Fitting a minibinder to a DUF2384 protein from Agrococcus

A lone aspartate sits among lysines and arginines on one mostly helical face of a DUF2384 domain-containing protein from Agrococcus. That face was the target for a 70-residue minibinder with three helices. All structures and binding changes described here were computed, and none was measured.

Target sequence: MPQETAGSSQHVDPAPLSSAIGEFWPLAQTAVRLESSETELLKLVASGSVLSVVTADEQLLFPAFQFDERRVLPDLVPVLETLMPASDGWQVTQWLMTPSRQLGGRTPLETSRKGDAKFLRRLSSLAKDQAKTWARTTESR

Starting binder: NNIYAGARGSQDYLFNIVLITNFYKDFTLEDLKEVLEDKKEFLEEEDDPEFRQDLKLAIKVVKRLIREKQ

The two are predicted to dock like this:
């Protein structure tokens, strides 16, 4: 039974993005871990099928949390394909880490890992809506 | 700004309406119509009373925004 006491409640403690995300891998390391080439990985970046971020010094990095063994989490891939064309990797990363009431209090990332079909359907709908919002913002710039 | 907490009681309803309206306000008419049909479809299958209420609220807001854009 979850405890709601002030001393043990951690849901009011906003986790810093960097501490919740874990490692970021450079292009060459990511390709090796996926048993792929840098060229093939860049095709996945271009199609939005993998999450990548660009640092202030223009390095391409890949958050490790999206991978299970040698692949992107299969239930995460459709979400990335929906969101990445409308936004950038940092904004998508933040969205993936934000708890949602529609997902039963889980984050989109947690939902994509657990694979409950009901919540995955809600996740897909949330992603479609979010992409439409981000597309409006990007076009107005 | 915790969406998880925003659906309780009358003040949560007003707070939810603001959040839902802000989220959809700049959608095109075509996108809003698509959202409306998606939410209606979800509502037909959903049996969780709390989520059903959320869907109904979203449908109400989206219908209003559609009327405002026509």
């Amino acid at each position: 039974m979850p405890q709601e006491t002030a001393g043990s409640s951690q849901h009011v403690d906003p986790a810093p993005l960097s501490s919740a995300i874990g490692e970021f891998w450079p292009l060459a390391q990511t390709a090796v871990r996926l048993e792929s080439s840098e060229t093939e990985l860049l095709k996945l970046v271009a199609s939005g099928s993998v999450l990548s971020v660009v640092t202030a010094d223009e390095q391409l990095l890949f958050p490790a949390f999206q991978f299970d063994e040698r692949r992107v989490l299969p239930d995460l891939v459709p979400v990335l394909e929906t969101l990445m064309p409308a936004s950038d990797g940092w904004q998508v990363t933040q969205w993936l880490m934000t708890p949602s009431r529609q997902l039963g209090g889980r984050t989109p990332l947690e939902t994509s890992r657990k694979g409950d079909a009901k919540f995955l359907r809600r996740l897909s709908s949330l992603a479609k809506d979010q992409a439409k919002t981000w597309a409006r913002t990007t076009e107005s710039r | 700004n915790n969406i998880y907490a925003g659906a309780r009681g009358s003040q949560d309803y007003l707070f939810n309406i603001v959040l839902i309206t802000n989220f959809y306000k700049d959608f095109t008419l075509e996108d809003l119509k698509e959202v409306l049909e998606d939410k209606k479809e979800f509502l037909e299958e959903e049996d969780d009373p709390e989520f059903r209420q959320d869907l109904k609220l979203a449908i109400k807001v989206v219908k209003r925004l559609i009327r405002e854009k026509q």

The aspartate is the target's D129. In the starting model, the binder's F23, Y24, F27 and K39 gathered around it, while acidic binder residues paired with the target's R101, K118, R121, R122 and K132. Each candidate was built from the current lead and compared with it. Substitutions always refer to the binder.

1. The first candidate combined A5->G in the N-terminal loop with I17->S in helix 1, where neither original residue had a steady target contact. Predicted affinity increased, making this the current lead. The new residues made no steady contact either, but the pose shifted: the binder's Q11 now packed against the target's W95 and T98 and formed a backbone hydrogen bond with Q102. The smaller side chains may have let the loop settle differently.

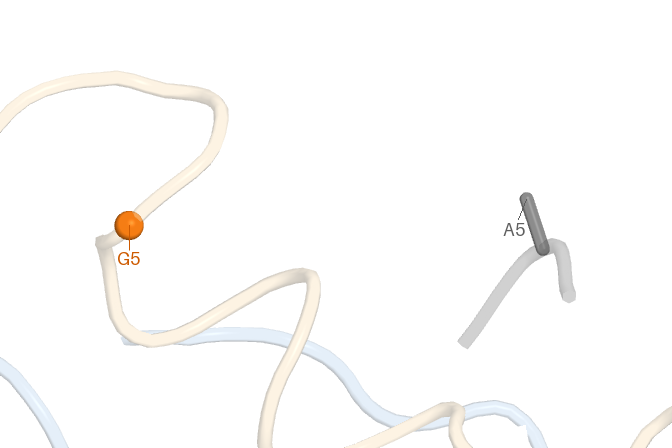
A5->G, with no target residue near enough to draw; close-ups show old side chains in gray, new ones in orange and target residues in blue. Here and below, any dashes link polar atoms that lie close in one sampled model; the description keeps to bonds found in a majority of the models.

2. Next came Q11->P, D48->E and Q53->E. Q11 had been hydrogen bonding along the target's W95, T98, S100 and Q102, loop residue D48 paired with R122, and Q53 in helix 3 had no steady partner. The candidate ranked worse. In a shifted pose, P11 lost its hold, E48 switched to K118, and the binder's Y13 left L126 and D129. Proline cannot donate hydrogen bonds, which may have loosened the loop.

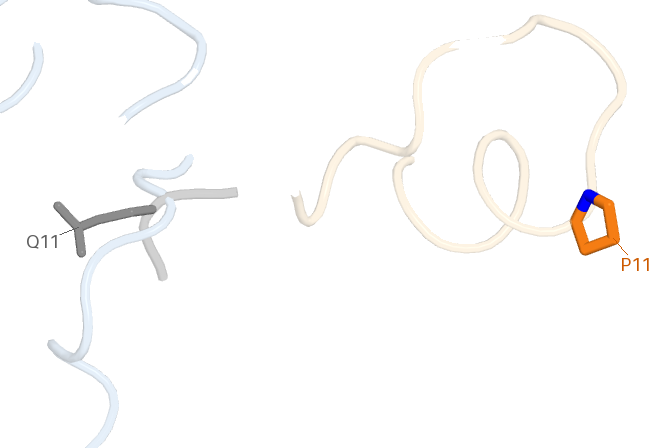
Q11->P, with no target residue close enough to be shown.

3. F23->L changed a helix 1 residue lying against the target's D129, E46->M replaced a loop residue salt-bridged to R122, and E50->D shortened one in helix 3 that grazed R101. Predicted affinity decreased sharply, and no reliable binding arrangement emerged. Losing an aromatic ring and a charge pair together was a plausible cause.

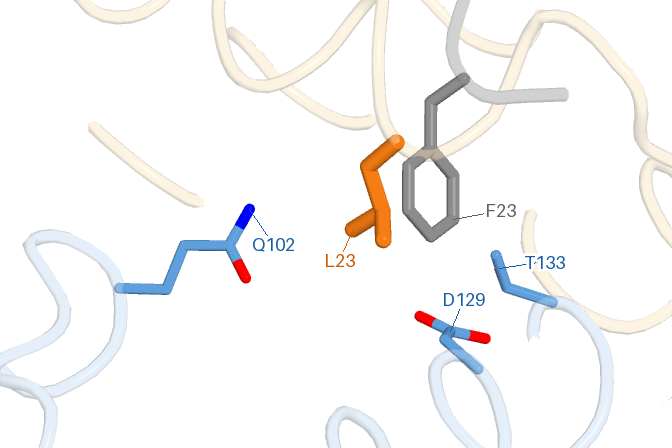
F23->L with the target's Q102, D129 and T133.

4. A7->V, L14->M and F15->W all lay in the N-terminal loop. A7 had no steady contact, while L14 rested on the target's Q102 and F15 on R101. The set was predicted to diminish binding. The pose moved, yet M14 and W15 kept the same partners and V7 added Q94, so the contacts did not explain the decline.

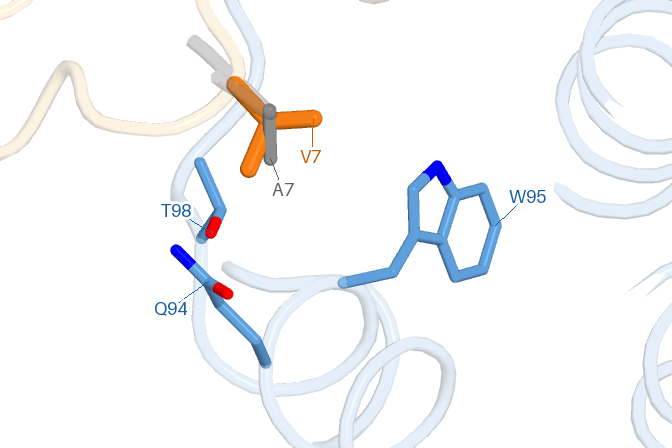
A7->V near the target's Q94, W95 and T98.

5. L19->M, at a helix 1 position with no steady contact, was paired with D48->E, at the acid bridging to the target's R122. This candidate ranked worse. E48 again turned to K118, the pose shifted, and the binder's Q11 lost W95, T98 and Q102. Both glutamate variants had changed partners, suggesting that the shorter aspartate suited R122 better.

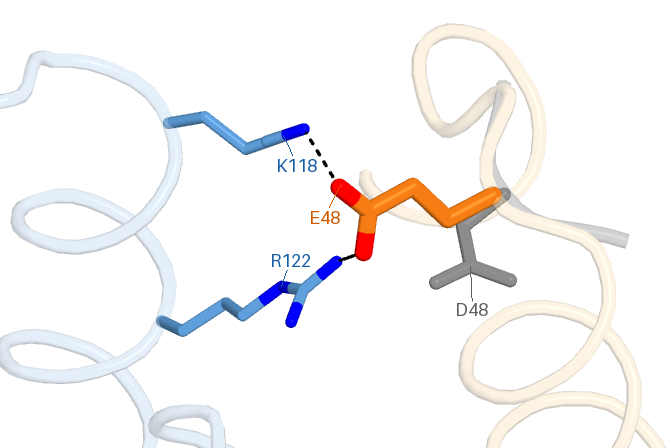
D48->E beside the target's K118 and R122.

6. Y24->L and D26->Q altered helix 1 and the following loop. Y24 packed against the target's D129 and hydrogen bonded to it, and D26 had a backbone hydrogen bond with R136. Predicted affinity decreased. L24 made no steady contact and Q26 only brushed R136; the binder's F23 gained T133, but Y13 lost L126. Leucine has no hydroxyl to offer an aspartate, which probably contributed.

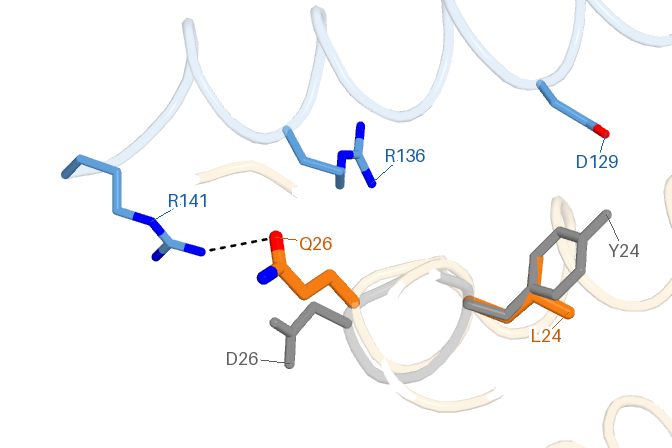
D26->Q and Y24->L with the target's D129, R136 and R141.

7. K39->L and E45->L put leucines into helix 2. K39 had formed a salt bridge with the target's D129 and a hydrogen bond with S125, while E45 paired with R121. The pair was predicted to diminish binding greatly, leaving no dependable model of the complex. Hydrocarbon side chains were likely poor replacements opposite such polar partners.

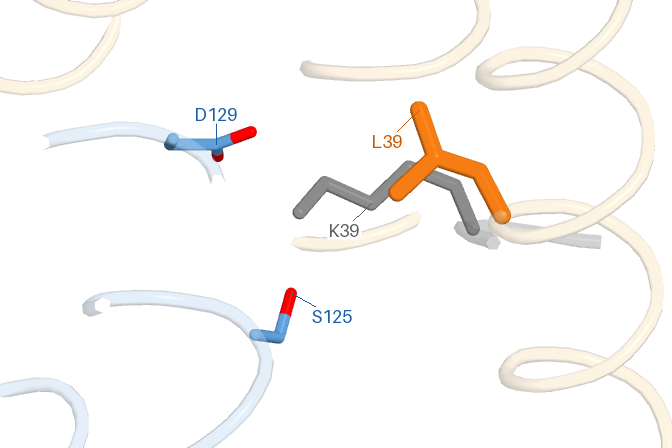
K39->L facing the target's S125 and D129.

8. This candidate carried D26->F, E46->R and F51->M. D26 had a backbone hydrogen bond with the target's R136, E46 paired with R122, and F51 in helix 3 lay against Q102 and R122. It ranked far worse, with its placement uncertain. As with methionine earlier, position 46 lost its charge pair, and arginine may also have repelled the basic patch.

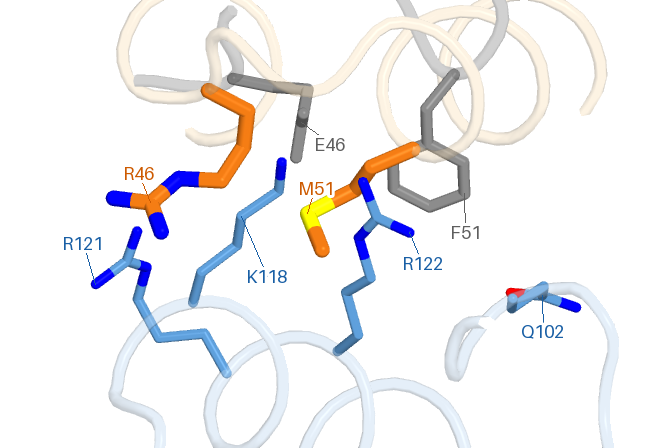
E46->R and F51->M among the target's Q102, K118, R121 and R122.

9. Q11->I and F15->W changed loop residues touching the target's stretch from W95 to Q102, and D38->H replaced a helix 2 acid hydrogen bonded to S125. Predicted affinity fell steeply, and the binder could not be placed with confidence. Isoleucine lacks glutamine's amide, and histidine removed a negative charge near basic residues; either could have mattered.

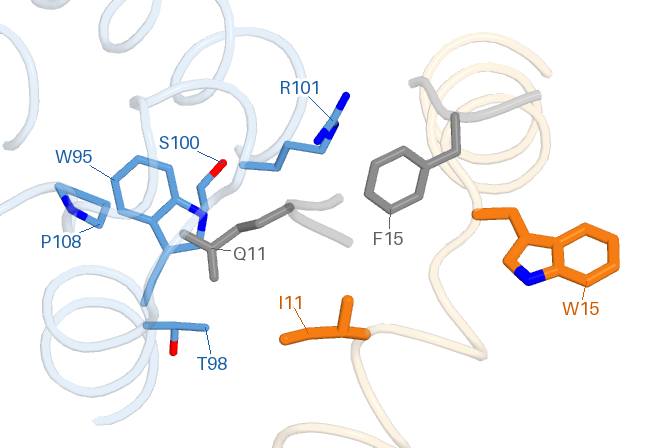
Q11->I and F15->W with the target's W95, T98, S100, R101 and P108.

10. K39->P, D47->N and F51->L replaced the lysine bound to the target's S125 and D129, a loop acid at the edge of K118, and the ring against Q102 and R122. The candidate ranked far worse and yielded no trustworthy pose. Beyond removing a salt bridge, proline may have distorted helix 2.

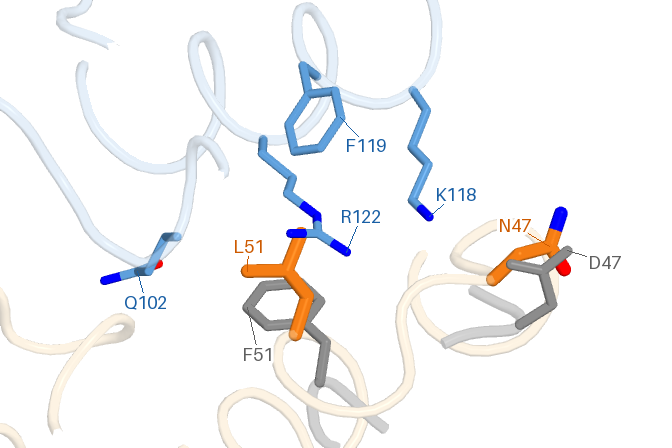
F51->L and D47->N near the target's Q102, K118, F119 and R122.

11. L19->M returned alongside F42->V and K63->E. F42 in helix 2 had spread across the target's R121, R122 and S125, whereas L19 and helix 3's K63 had no steady contacts. The combination was predicted to boost binding greatly and became the current lead. V42 touched only R121, and M19 and E63 stayed off the interface, but the binder's D38 gained salt bridges with R121 and K128 and packed against S125. Removing the bulky ring may have let that acid reach its partners, although the valine was never tested alone.

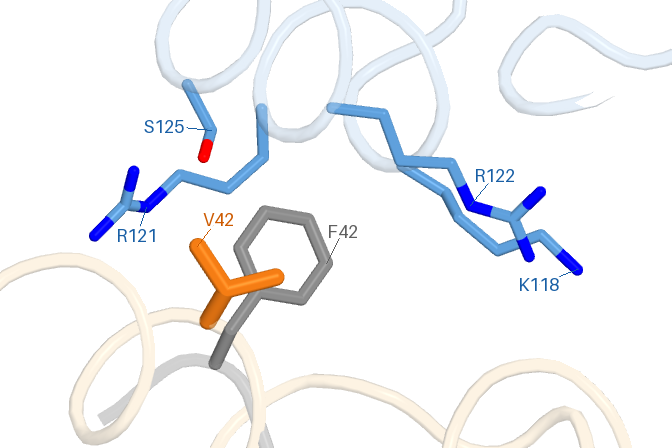
F42->V with the target's K118, R121, R122 and S125.

12. F27->D replaced a loop ring resting on the target's K132, and K39->G removed the side chain that reached S125 and D129. Predicted affinity decreased heavily, with no reliable pose. An aspartate might have paired with K132, but it offered little packing surface and, with the binder's lysine gone, may have been repelled by D129.

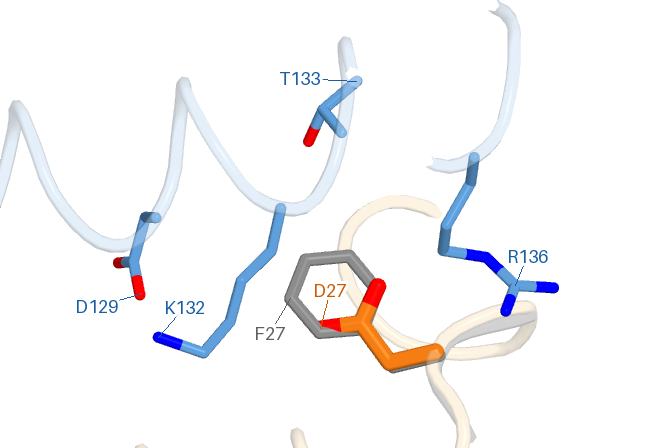
F27->D near the target's D129, K132, T133 and R136.

13. Y13->R was combined with V35->H and D38->E in helix 2. Y13 lay against the target's L126 and hydrogen bonded to D129, V35 touched K132, and D38 engaged R121, S125 and K128. This candidate ranked far worse, and its docking was uncertain. Glutamate preserved the charge at 38, so length may have mattered there, though the other substitutions could equally have been responsible.

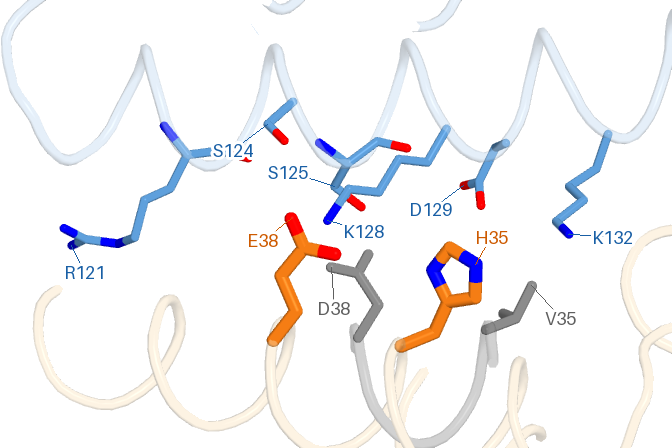
D38->E and V35->H with the target's R121, S124, S125, K128, D129 and K132.

14. Y13->R was tried again, now with V42->D, exchanging the tyrosine on the target's L126 and D129 and the valine on R121. The two were predicted to diminish binding severely, and no convincing complex formed. Both looked like opportunities for salt bridges, but the packing they gave up may have been worth more.

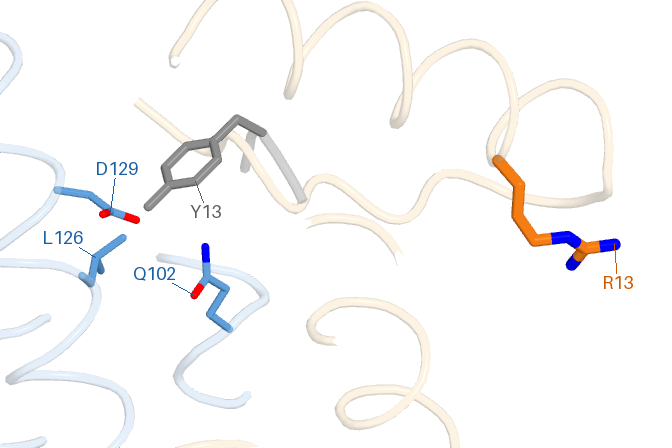
Y13->R beside the target's Q102, L126 and D129.

15. F23->R, D31->E and E41->K changed the ring on the target's D129 and two helix 2 acids, one touching K132 and the other paired with R121. Predicted affinity dropped sharply, and the pose was unresolved. K41 would have set like charges against each other, and arginine, like leucine before it, may have been a poor stand-in for the flat ring at 23.

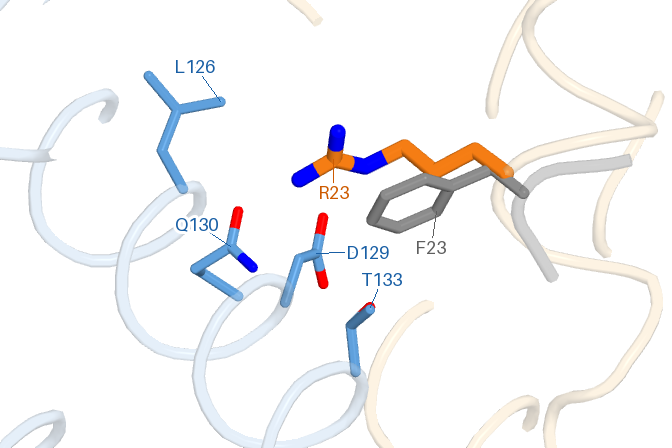
F23->R with the target's L126, D129, Q130 and T133.

16. Q11->H, D26->L and D47->N all affected loops. Q11 touched the target's W95, T98 and Q102, D26 had its backbone hydrogen bond with R136, and D47 now paired with K118. The candidate ranked worse. H11 hydrogen bonded to W95 and T98 and reached S100 and L126, and L26 lay against R136. However, N47 lost K118, the binder's L14 and D54 lost their bonds to R101, and D38 lost R121. Those losses apparently outweighed the local gains.

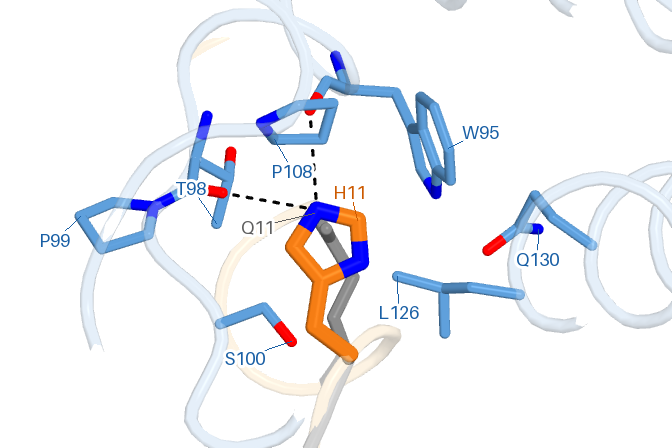
Q11->H among the target's W95, T98, P99, S100, P108, L126 and Q130.

17. F27->Q and D31->W replaced residues resting on the target's K132, while D54->T removed a helix 3 salt bridge to R101. The set was predicted to diminish binding markedly, and no pose could be trusted. A ring at 31 evidently did not offset the other changes, perhaps because it crowded K132.

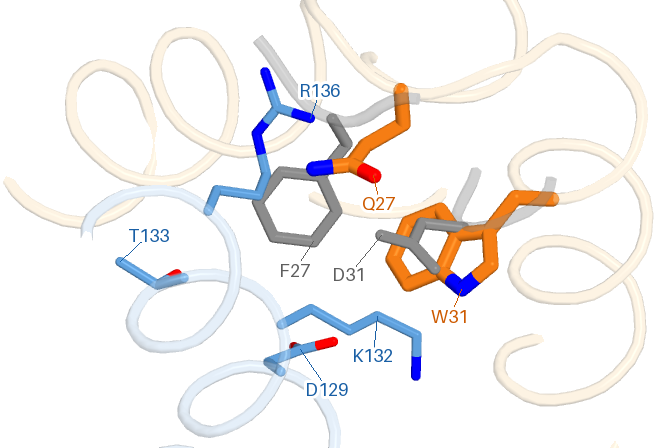
F27->Q and D31->W near the target's D129, K132, T133 and R136.

18. K39->H and E45->Q revisited the helix 2 lysine bound to the target's S125 and D129 and the glutamate paired with R121. Predicted affinity decreased greatly. Q45 still hydrogen bonded to R121, but H39 scarcely reached its partners; as the pose shifted, the binder's D12 left R101 and Y13 left L126. Shorter and usually neutral, histidine probably could not do lysine's job.

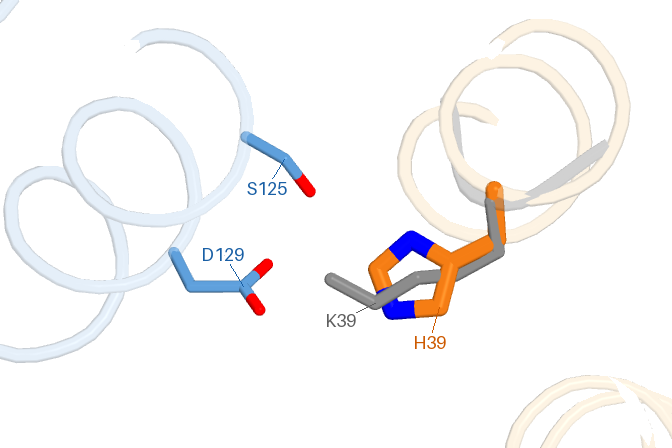
K39->H opposite the target's S125 and D129.

The best design was candidate 11, which carried A5->G, I17->S, L19->M, F42->V and K63->E. It ranked far better than the start and had a confidently predicted interface.

Final binder: NNIYGGARGSQDYLFNSVMITNFYKDFTLEDLKEVLEDKKEVLEEEDDPEFRQDLKLAIKVVERLIREKQ

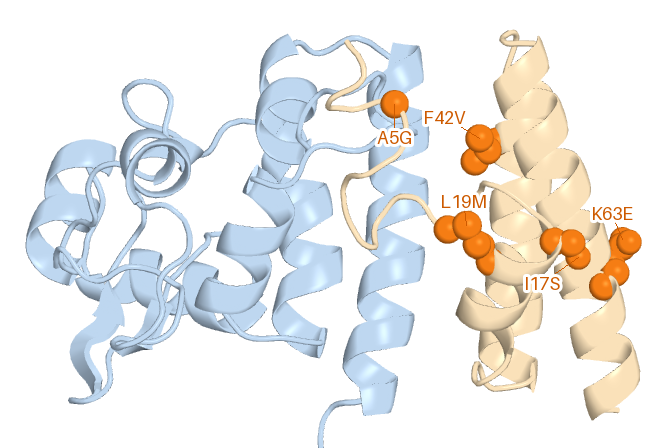
The final complex, with the target in pale blue, the binder in pale orange and side chains that differ from the start as orange spheres.

What this target wants must be inferred, since every candidate changed several positions. Around the target's D129, the predictions favor a lysine at binder position 39, hydrogen-bonding tyrosines at 13 and 24, and phenylalanine at 23, with another at 27 against K132.

Along the target's basic residues, they favor acids on the binder: D38 for R121 and K128, E41 and E45 for R121, E46 and D48 for R122, D47 for K118, E34 for K132 and D54 for R101. The small, nonpolar V42 appears to leave room for these pairs, while F51 covers the target's Q102 and R122. The binder's loop from Q11 to L14 completes the interface, with glutamine against the target's W95 and T98 and backbone hydrogen bonds at R101 and Q102.

The predictions argue against replacing K39, neutralizing or reversing the interface acids, lengthening D38 or D48, and trading the aromatic rings near D129 for charged side chains, even when those charges look complementary.